An arginine on one of the target's helices sat in the middle of this site, with hydrophobic side chains beside it, acidic residues around them and a strand nearby. The target was a DUF559 domain-containing protein from Pseudomonadota, and the binder was a nanobody. Every structure and outcome here was computed, and none came from an assay.

The target sequence: MLWRSLRGAGLAGLKFRRQVPIGDYVVDFLCVEQMLVVELDGAPHDDPTRKQHDARRDAELHERGYRVLRFPNDLVIGGGDIVLERIRAAIGEK

The starting nanobody: EVQLVESGGGVVQPGGSLRLSCAASGFTSKNYIMSWVRQAPGKGPEWVSAISGIKGKGYYADSVKGRFTISRDNSKNTLYLQMNSLRPEDTALYYCAKDDLGDYRFYFGISSQGTLVTVSS

Folding the sequences together gives this model.
Amino acid sequence: MLWRSLRGAGLAGLKFRRQVPIGDYVVDFLCVEQMLVVELDGAPHDDPTRKQHDARRDAELHERGYRVLRFPNDLVIGGGDIVLERIRAAIGEK
Amino acid sequence: EVQLVESGGGVVQPGGSLRLSCAASGFTSKNYIMSWVRQAPGKGPEWVSAISGIKGKGYYADSVKGRFTISRDNSKNTLYLQMNSLRPEDTALYYCAKDDLGDYRFYFGISSQGTLVTVSS
């Protein structure tokens, strides 16, 4: 589970919280230090209504100063290393 | 200039195999997360597989796990997708994508035109 990879010192000492309320939304994971939201995508995103809601949510989060990364659930279930790699790239660590 | 050129698509019977190739130029592919995405007729894009940059570990959507294998040949700067036990549901335009490090979904970065795979009797 991604939370196990994020809760420890597994990502450059960054602290993540899960299920964090921001405004009217609850985000899956948040690193306050980096203003970074990490979301896990569930079911397929072919539904236009779901896409419009996600876009509005992302826009409000960006307006508040957060960056948002989204990963397919199947990717996370198969292992967290690639998710951590992408997060490191986003914060400028190599 | 970043370019991705796919090849290896075609028509194959159910249960058959194909290997897709994605030749990359203008960047060193091992430094980026690379992915395969497919789009069936009348449907939206579906993430299929990804390979980590430095570690080279493959990840797969549940629908293809155990049947498809992603790999990369760094000496040729080329990404591969080995597709075994193909099913009619795998019929789609397949394309590779380079993570551009933008926010949002990492597999919607820079991509190419794709190669068509048709699985039918």

Residues are numbered sequentially along each chain, not by an antibody scheme. That arginine was R86, and it formed a salt bridge with binder D99. We will compare each design with the best one before it, called the reference.

We begin with L101→G + D103→G. Binder L101 had grazed target R86 and A89, and D103 had rested against target R67. On this prediction, the pair would make binding stronger, and it became the reference. G101 gained a backbone hydrogen bond to R86, binder F106 paired its backbone with target R70, and binder K43 formed a salt bridge with target D46. Perhaps the glycines let the loop settle differently.

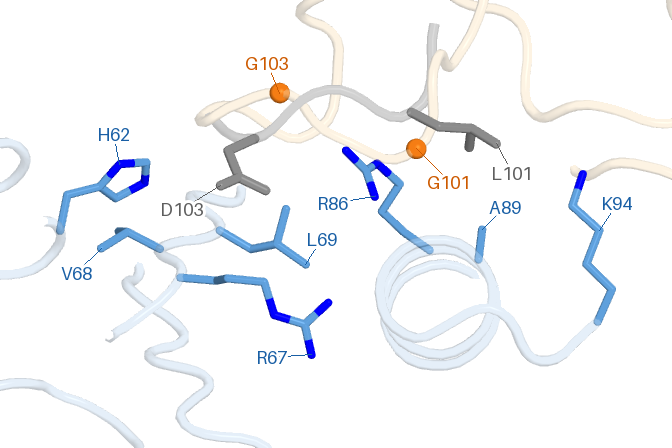
L101→G + D103→G near target R67, V68 and R86, with old side chains gray, new ones orange and target residues blue. These views use one predicted model apiece and draw its polar contacts as dashes; the text follows the consensus of the predictions, so the two can differ.

Next came G101→Q + F106→Y. Binder G101 had bonded to R86, while F106 had nestled among target F71, P72, L75, I82 and R86. Engineered into the reference, these mutations greatly loosened predicted binding and were dropped. No reliable bound structure emerged, so we can only suspect that a hydroxyl suited that largely hydrophobic patch poorly.

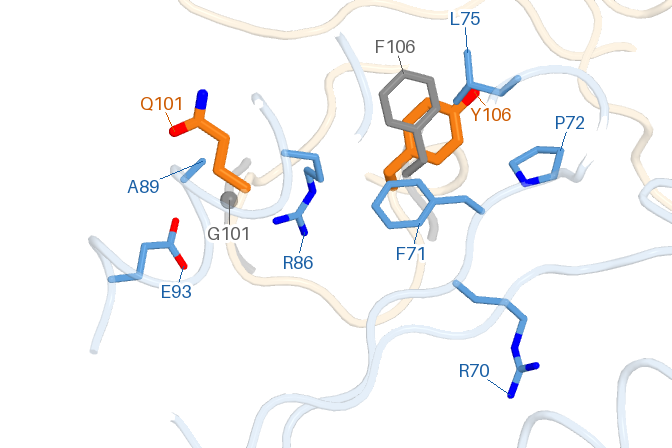
F106→Y and G101→Q, with target F71, P72, L75 and R86.

Now consider G101→P + G103→D + Y104→T. Binder G101 had its bond to R86, G103 made only glancing contacts, and Y104 lay against target D58 and H62 while pairing backbones with R70. If these mutations were made, binding would probably be improved, and this design became the reference. T104 kept the pairing and lay along target V68, L69 and R70. Binder D100, P101 and D103 all made backbone hydrogen bonds to R86. Threonine's preference for strands and proline's rigidity may both have helped.

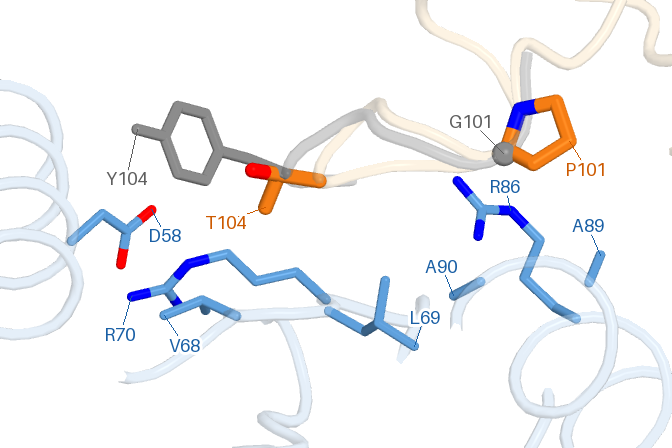
Y104→T and G101→P, with target V68, L69, R70 and R86.

In S29→V + F108→E, neither original binder residue had a lasting contact with the target. The prediction was for stronger binding, and both mutations were carried forward. Neither new residue made a lasting contact either, so the interface offered no explanation.

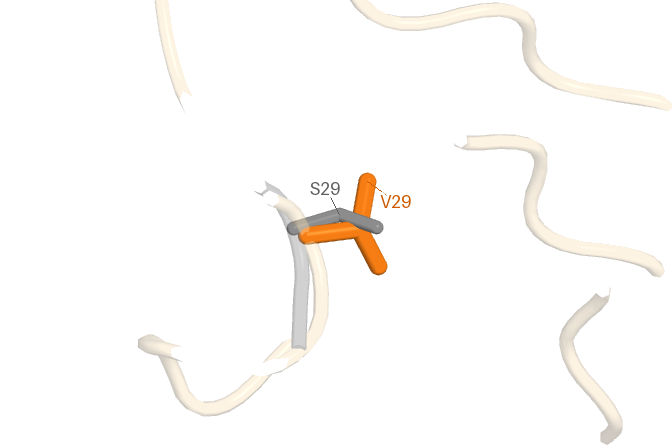
S29→V, with no target residue close enough to draw.

Then came S52→R + D99→E. Binder S52 had touched target I82, and D99 had lain against R86 in their salt bridge. Built into the reference, the pair sharply loosened modelled binding and was set aside. R52 formed salt bridges with target D81 and E85, but binder G53 and I54 lost their backbone bonds to E85. E99 kept its bridge while approaching the like charge of E85. Those costs may have outweighed the new bridges.

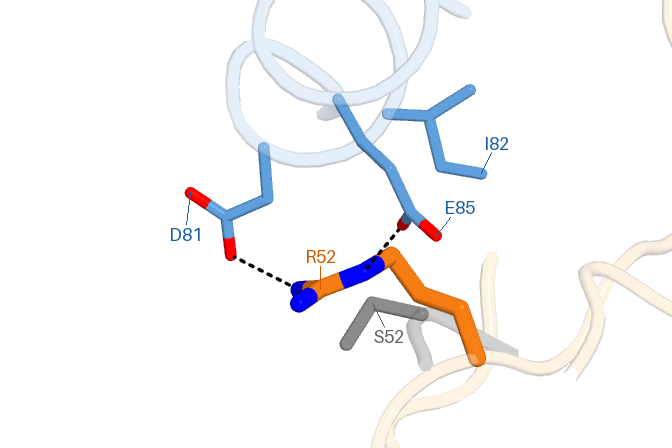
S52→R beside target D81, I82 and E85.

With I54→R + D99→N + D100→T, binder I54 had touched and bonded to target E85, while both aspartates had engaged R86. Were these changes made, binding would probably be compromised, so the reference stayed. All three replacements merely brushed their partners, and binder K55 lost its salt bridge to target D81. The missing polar contacts were a plausible cause.

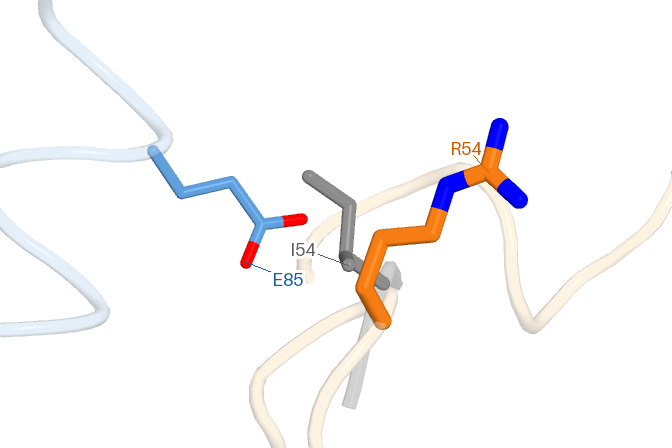
I54→R beside target E85.

What about P101→L + D103→S? Both binder residues had made backbone bonds to R86, and the proline had also touched target A89. On this prediction, binding would be about the same, and the reference was retained. S103 kept its bond, though binder positions 100 and 101 lost theirs. Apparently the loop did not need every one.

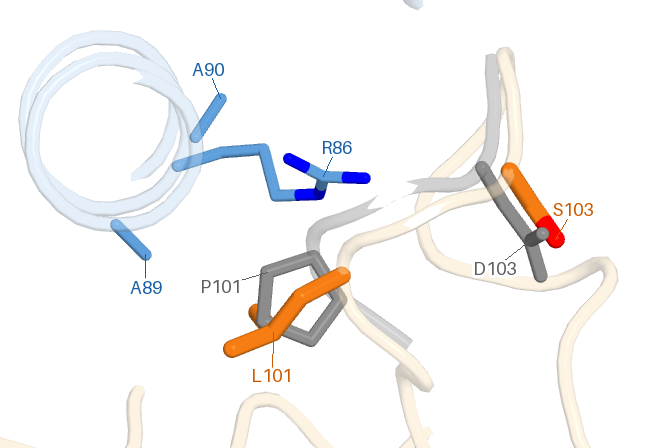
P101→L + D103→S near target R86, A89 and A90.

Another design carried I33→L + G53→Y + P101→T. Binder I33 had touched target I82, E85 and R86, G53 had bonded to E85, and P101 had met R86 and A89. Added to the reference, the mutations loosened predicted binding and were not kept. Y53 and T101 preserved their bonds, but L33 lost E85, and binder S52 lost I82. The fit along the helix may have suffered.

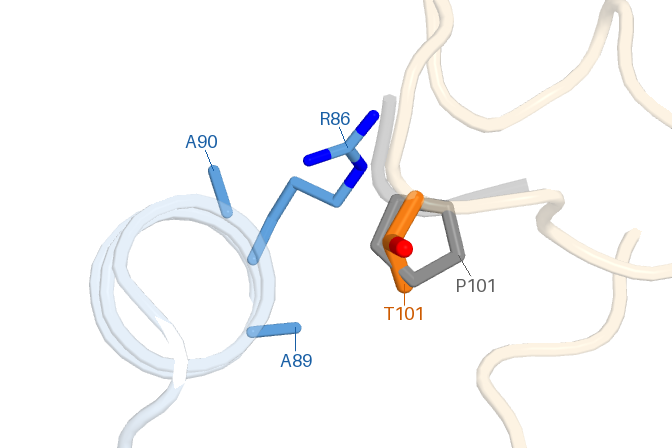
P101→T near target R86, A89 and A90.

Take D103→W + Y107→N, where binder D103 had bonded to R86 and Y107 had leaned on target P72. With these mutations, binding would probably be badly compromised, and the reference stood. W103 only skimmed target L69, N107 had no steady partner, and binder T104 lost its packing along the strand. A bulky ring added at one point and a ring removed at another may have unseated the loop.

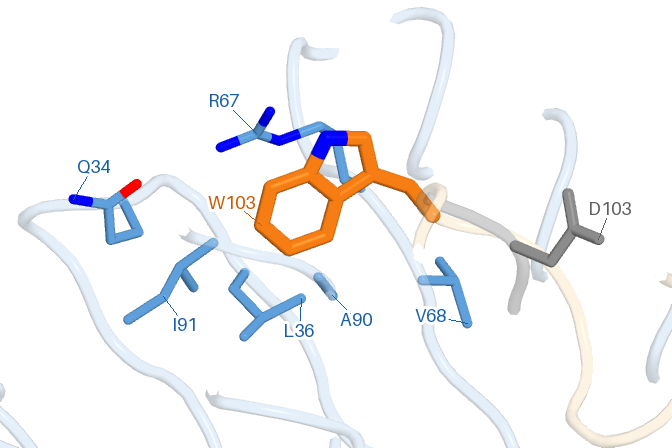
D103→W near target R67, V68 and A90, with the old binder laid onto the new pose.

In S52→T + Y59→W, binder S52 had touched target I82, and Y59 had covered target L75, G79 and I82. The calculation pointed to weaker binding, so neither was adopted. Both replacements kept those contacts, and W59 added target G78, but binder I33 lost its contact with E85 and I54 its bond. The extra bulk may have displaced these neighbours.

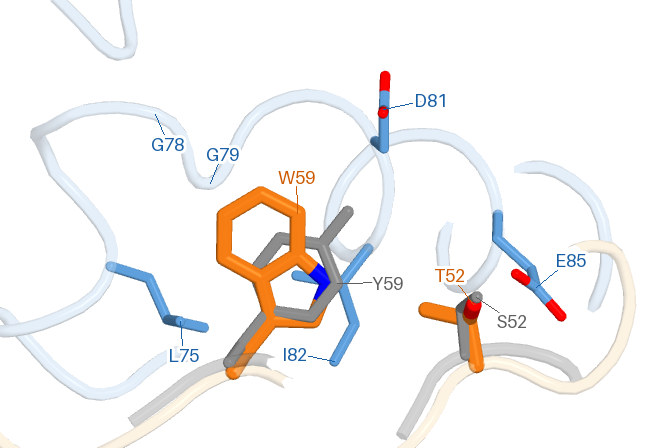
Y59→W and S52→T, with target L75, G78, G79 and I82.

Next was S52→H + D103→Y + T104→V. These binder residues had contacted target I82, R86 and the strand, respectively. Introduced into the reference, the trio loosened computed binding and was left behind. Y103 and V104 preserved the old contacts. H52 hydrogen-bonded to target E85, but binder G53 and I54 lost their bonds to it, again suggesting crowding at position 52.

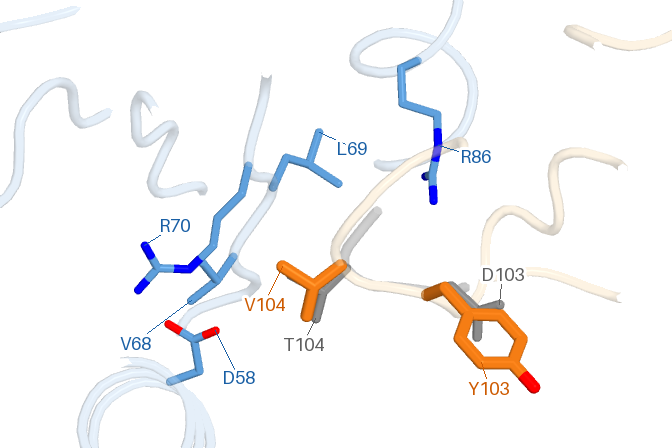
T104→V and D103→Y, with target V68, L69, R70 and R86.

Turn to I33→N + T104→N. Binder I33 had sat against the helix at target I82, E85 and R86, and T104 against the strand. If both became asparagine, binding would probably be severely compromised, so the reference held. N33 bonded to target E85 and N104 to target D58, but each lost packing, and the binder's backbone bonds to E85 and bridge to D81 disappeared. New hydrogen bonds seemingly could not make up for that.

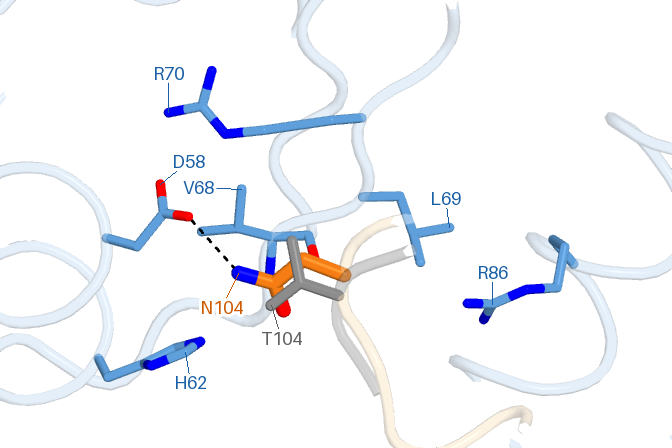
T104→N among target D58, V68, L69 and R70.

For D100→L + Y107→W, binder D100 had made a backbone bond to R86, and Y107 had touched target P72. As predicted here, the pair would leave binding little different, and the reference remained. L100 kept the bond, which did not require an aspartate side chain. W107 spread across target R70, F71 and P72, suggesting room for a larger ring.

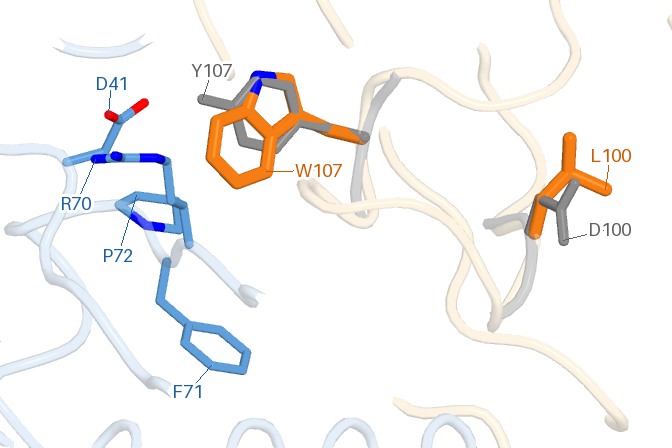
Y107→W and D100→L, with target D41, R70, F71 and P72.

Then there was G53→N + P101→D. Binder G53 had bonded to target E85, and P101 had contacted R86 and A89. Placed in the reference, these mutations greatly loosened predicted binding and were discarded. Both backbone bonds survived, and D101 gained a salt bridge to target K94, while binder I33 lost E85 and W47 lost target D74. These modest shifts did not explain so large a drop, though the loops may have preferred the backbone shapes of glycine and proline.

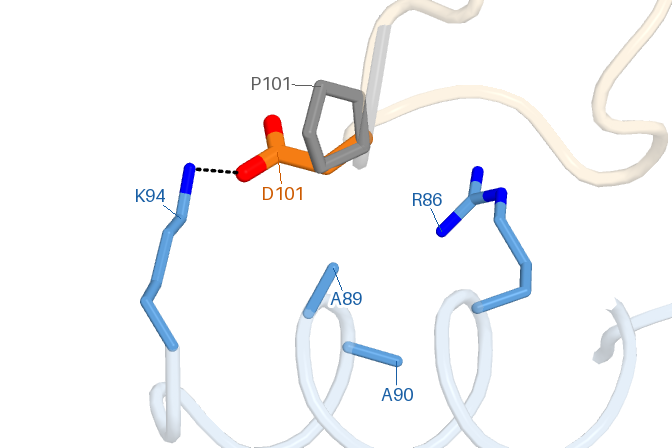
P101→D near target R86, A89 and K94.

In K30→S + D100→P + R105→S, binder K30 had no regular partner, D100 had bonded to R86, and R105 had bridged to target D41 while lying against R70. With all three made, binding would probably be heavily compromised, and the reference was kept. The complex could not be modelled with confidence. Losing the bridge or constraining the loop with proline could each have contributed.

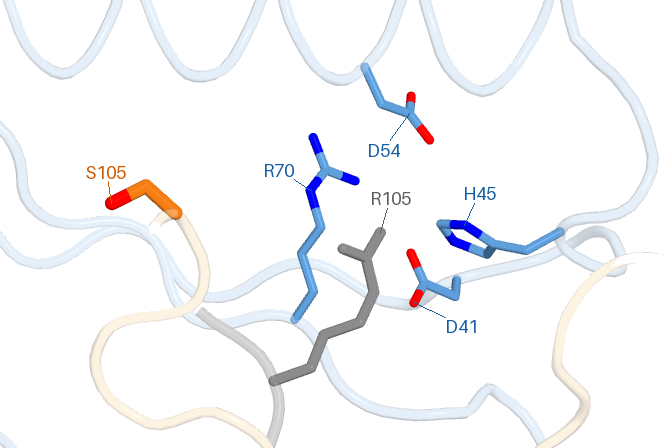
R105→S near target D41, H45 and R70, with the variant laid onto the earlier design's pose.

Consider also F106→I + Y107→R. Binder F106 had contacted target F71, P72, L75 and R86, and Y107 had shared P72. On this prediction, the pair would make binding far weaker, and it was not retained. Neither replacement held a contact, the nanobody shifted, and binder D99 and D100 lost their bonds to R86. The two rings had probably helped anchor the loop.

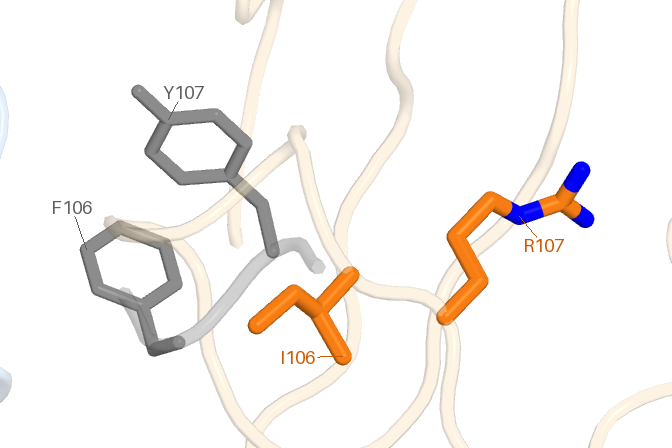
F106→I + Y107→R, with the old binder laid onto the new pose and no target residue close enough to draw.

The best design overall, then, carried S29→V + L101→P + Y104→T + F108→E, with position 103 back at aspartate. It had a confidently modelled interface and was predicted to bind far better than the start.

Its sequence: EVQLVESGGGVVQPGGSLRLSCAASGFTVKNYIMSWVRQAPGKGPEWVSAISGIKGKGYYADSVKGRFTISRDNSKNTLYLQMNSLRPEDTALYYCAKDDPGDTRFYEGISSQGTLVTVSS

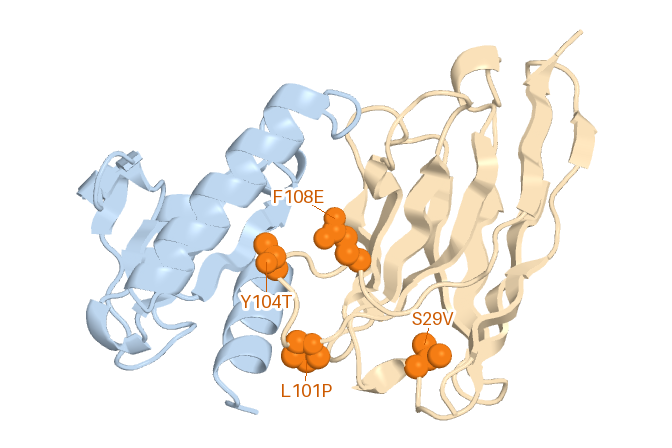
The whole final complex, with the target pale blue, the binder pale orange and side chains that differ from the start as orange spheres.

So what did this target want from a binder? The predictions favored surrounding target R86 with an aspartate at binder position 99 and backbone bonds from the loop that followed, with proline a good fit at 101. They favored a compact threonine at 104, paired with the target strand at R70, and aromatic rings at 106 and 107 over target P72. Binder I33, W47 and Y59 covered the hydrophobic surface around target L75 and I82, while small residues at 52 and 53 accompanied backbone bonds to target E85. At the rim, binder K43, K55 and R105 met target D46, D81 and D41, respectively.

Because the mutations came in groups, the cautions about single positions remain inferences. The predictions disfavored designs that enlarged binder positions 52 or 53, put a large ring at 103, replaced the packing residues at 33 and 104 with asparagine, or gave up D99, R105, F106 or the ring at 107. They generally favored keeping close packing and backbone bonds over trading them for extra salt bridges.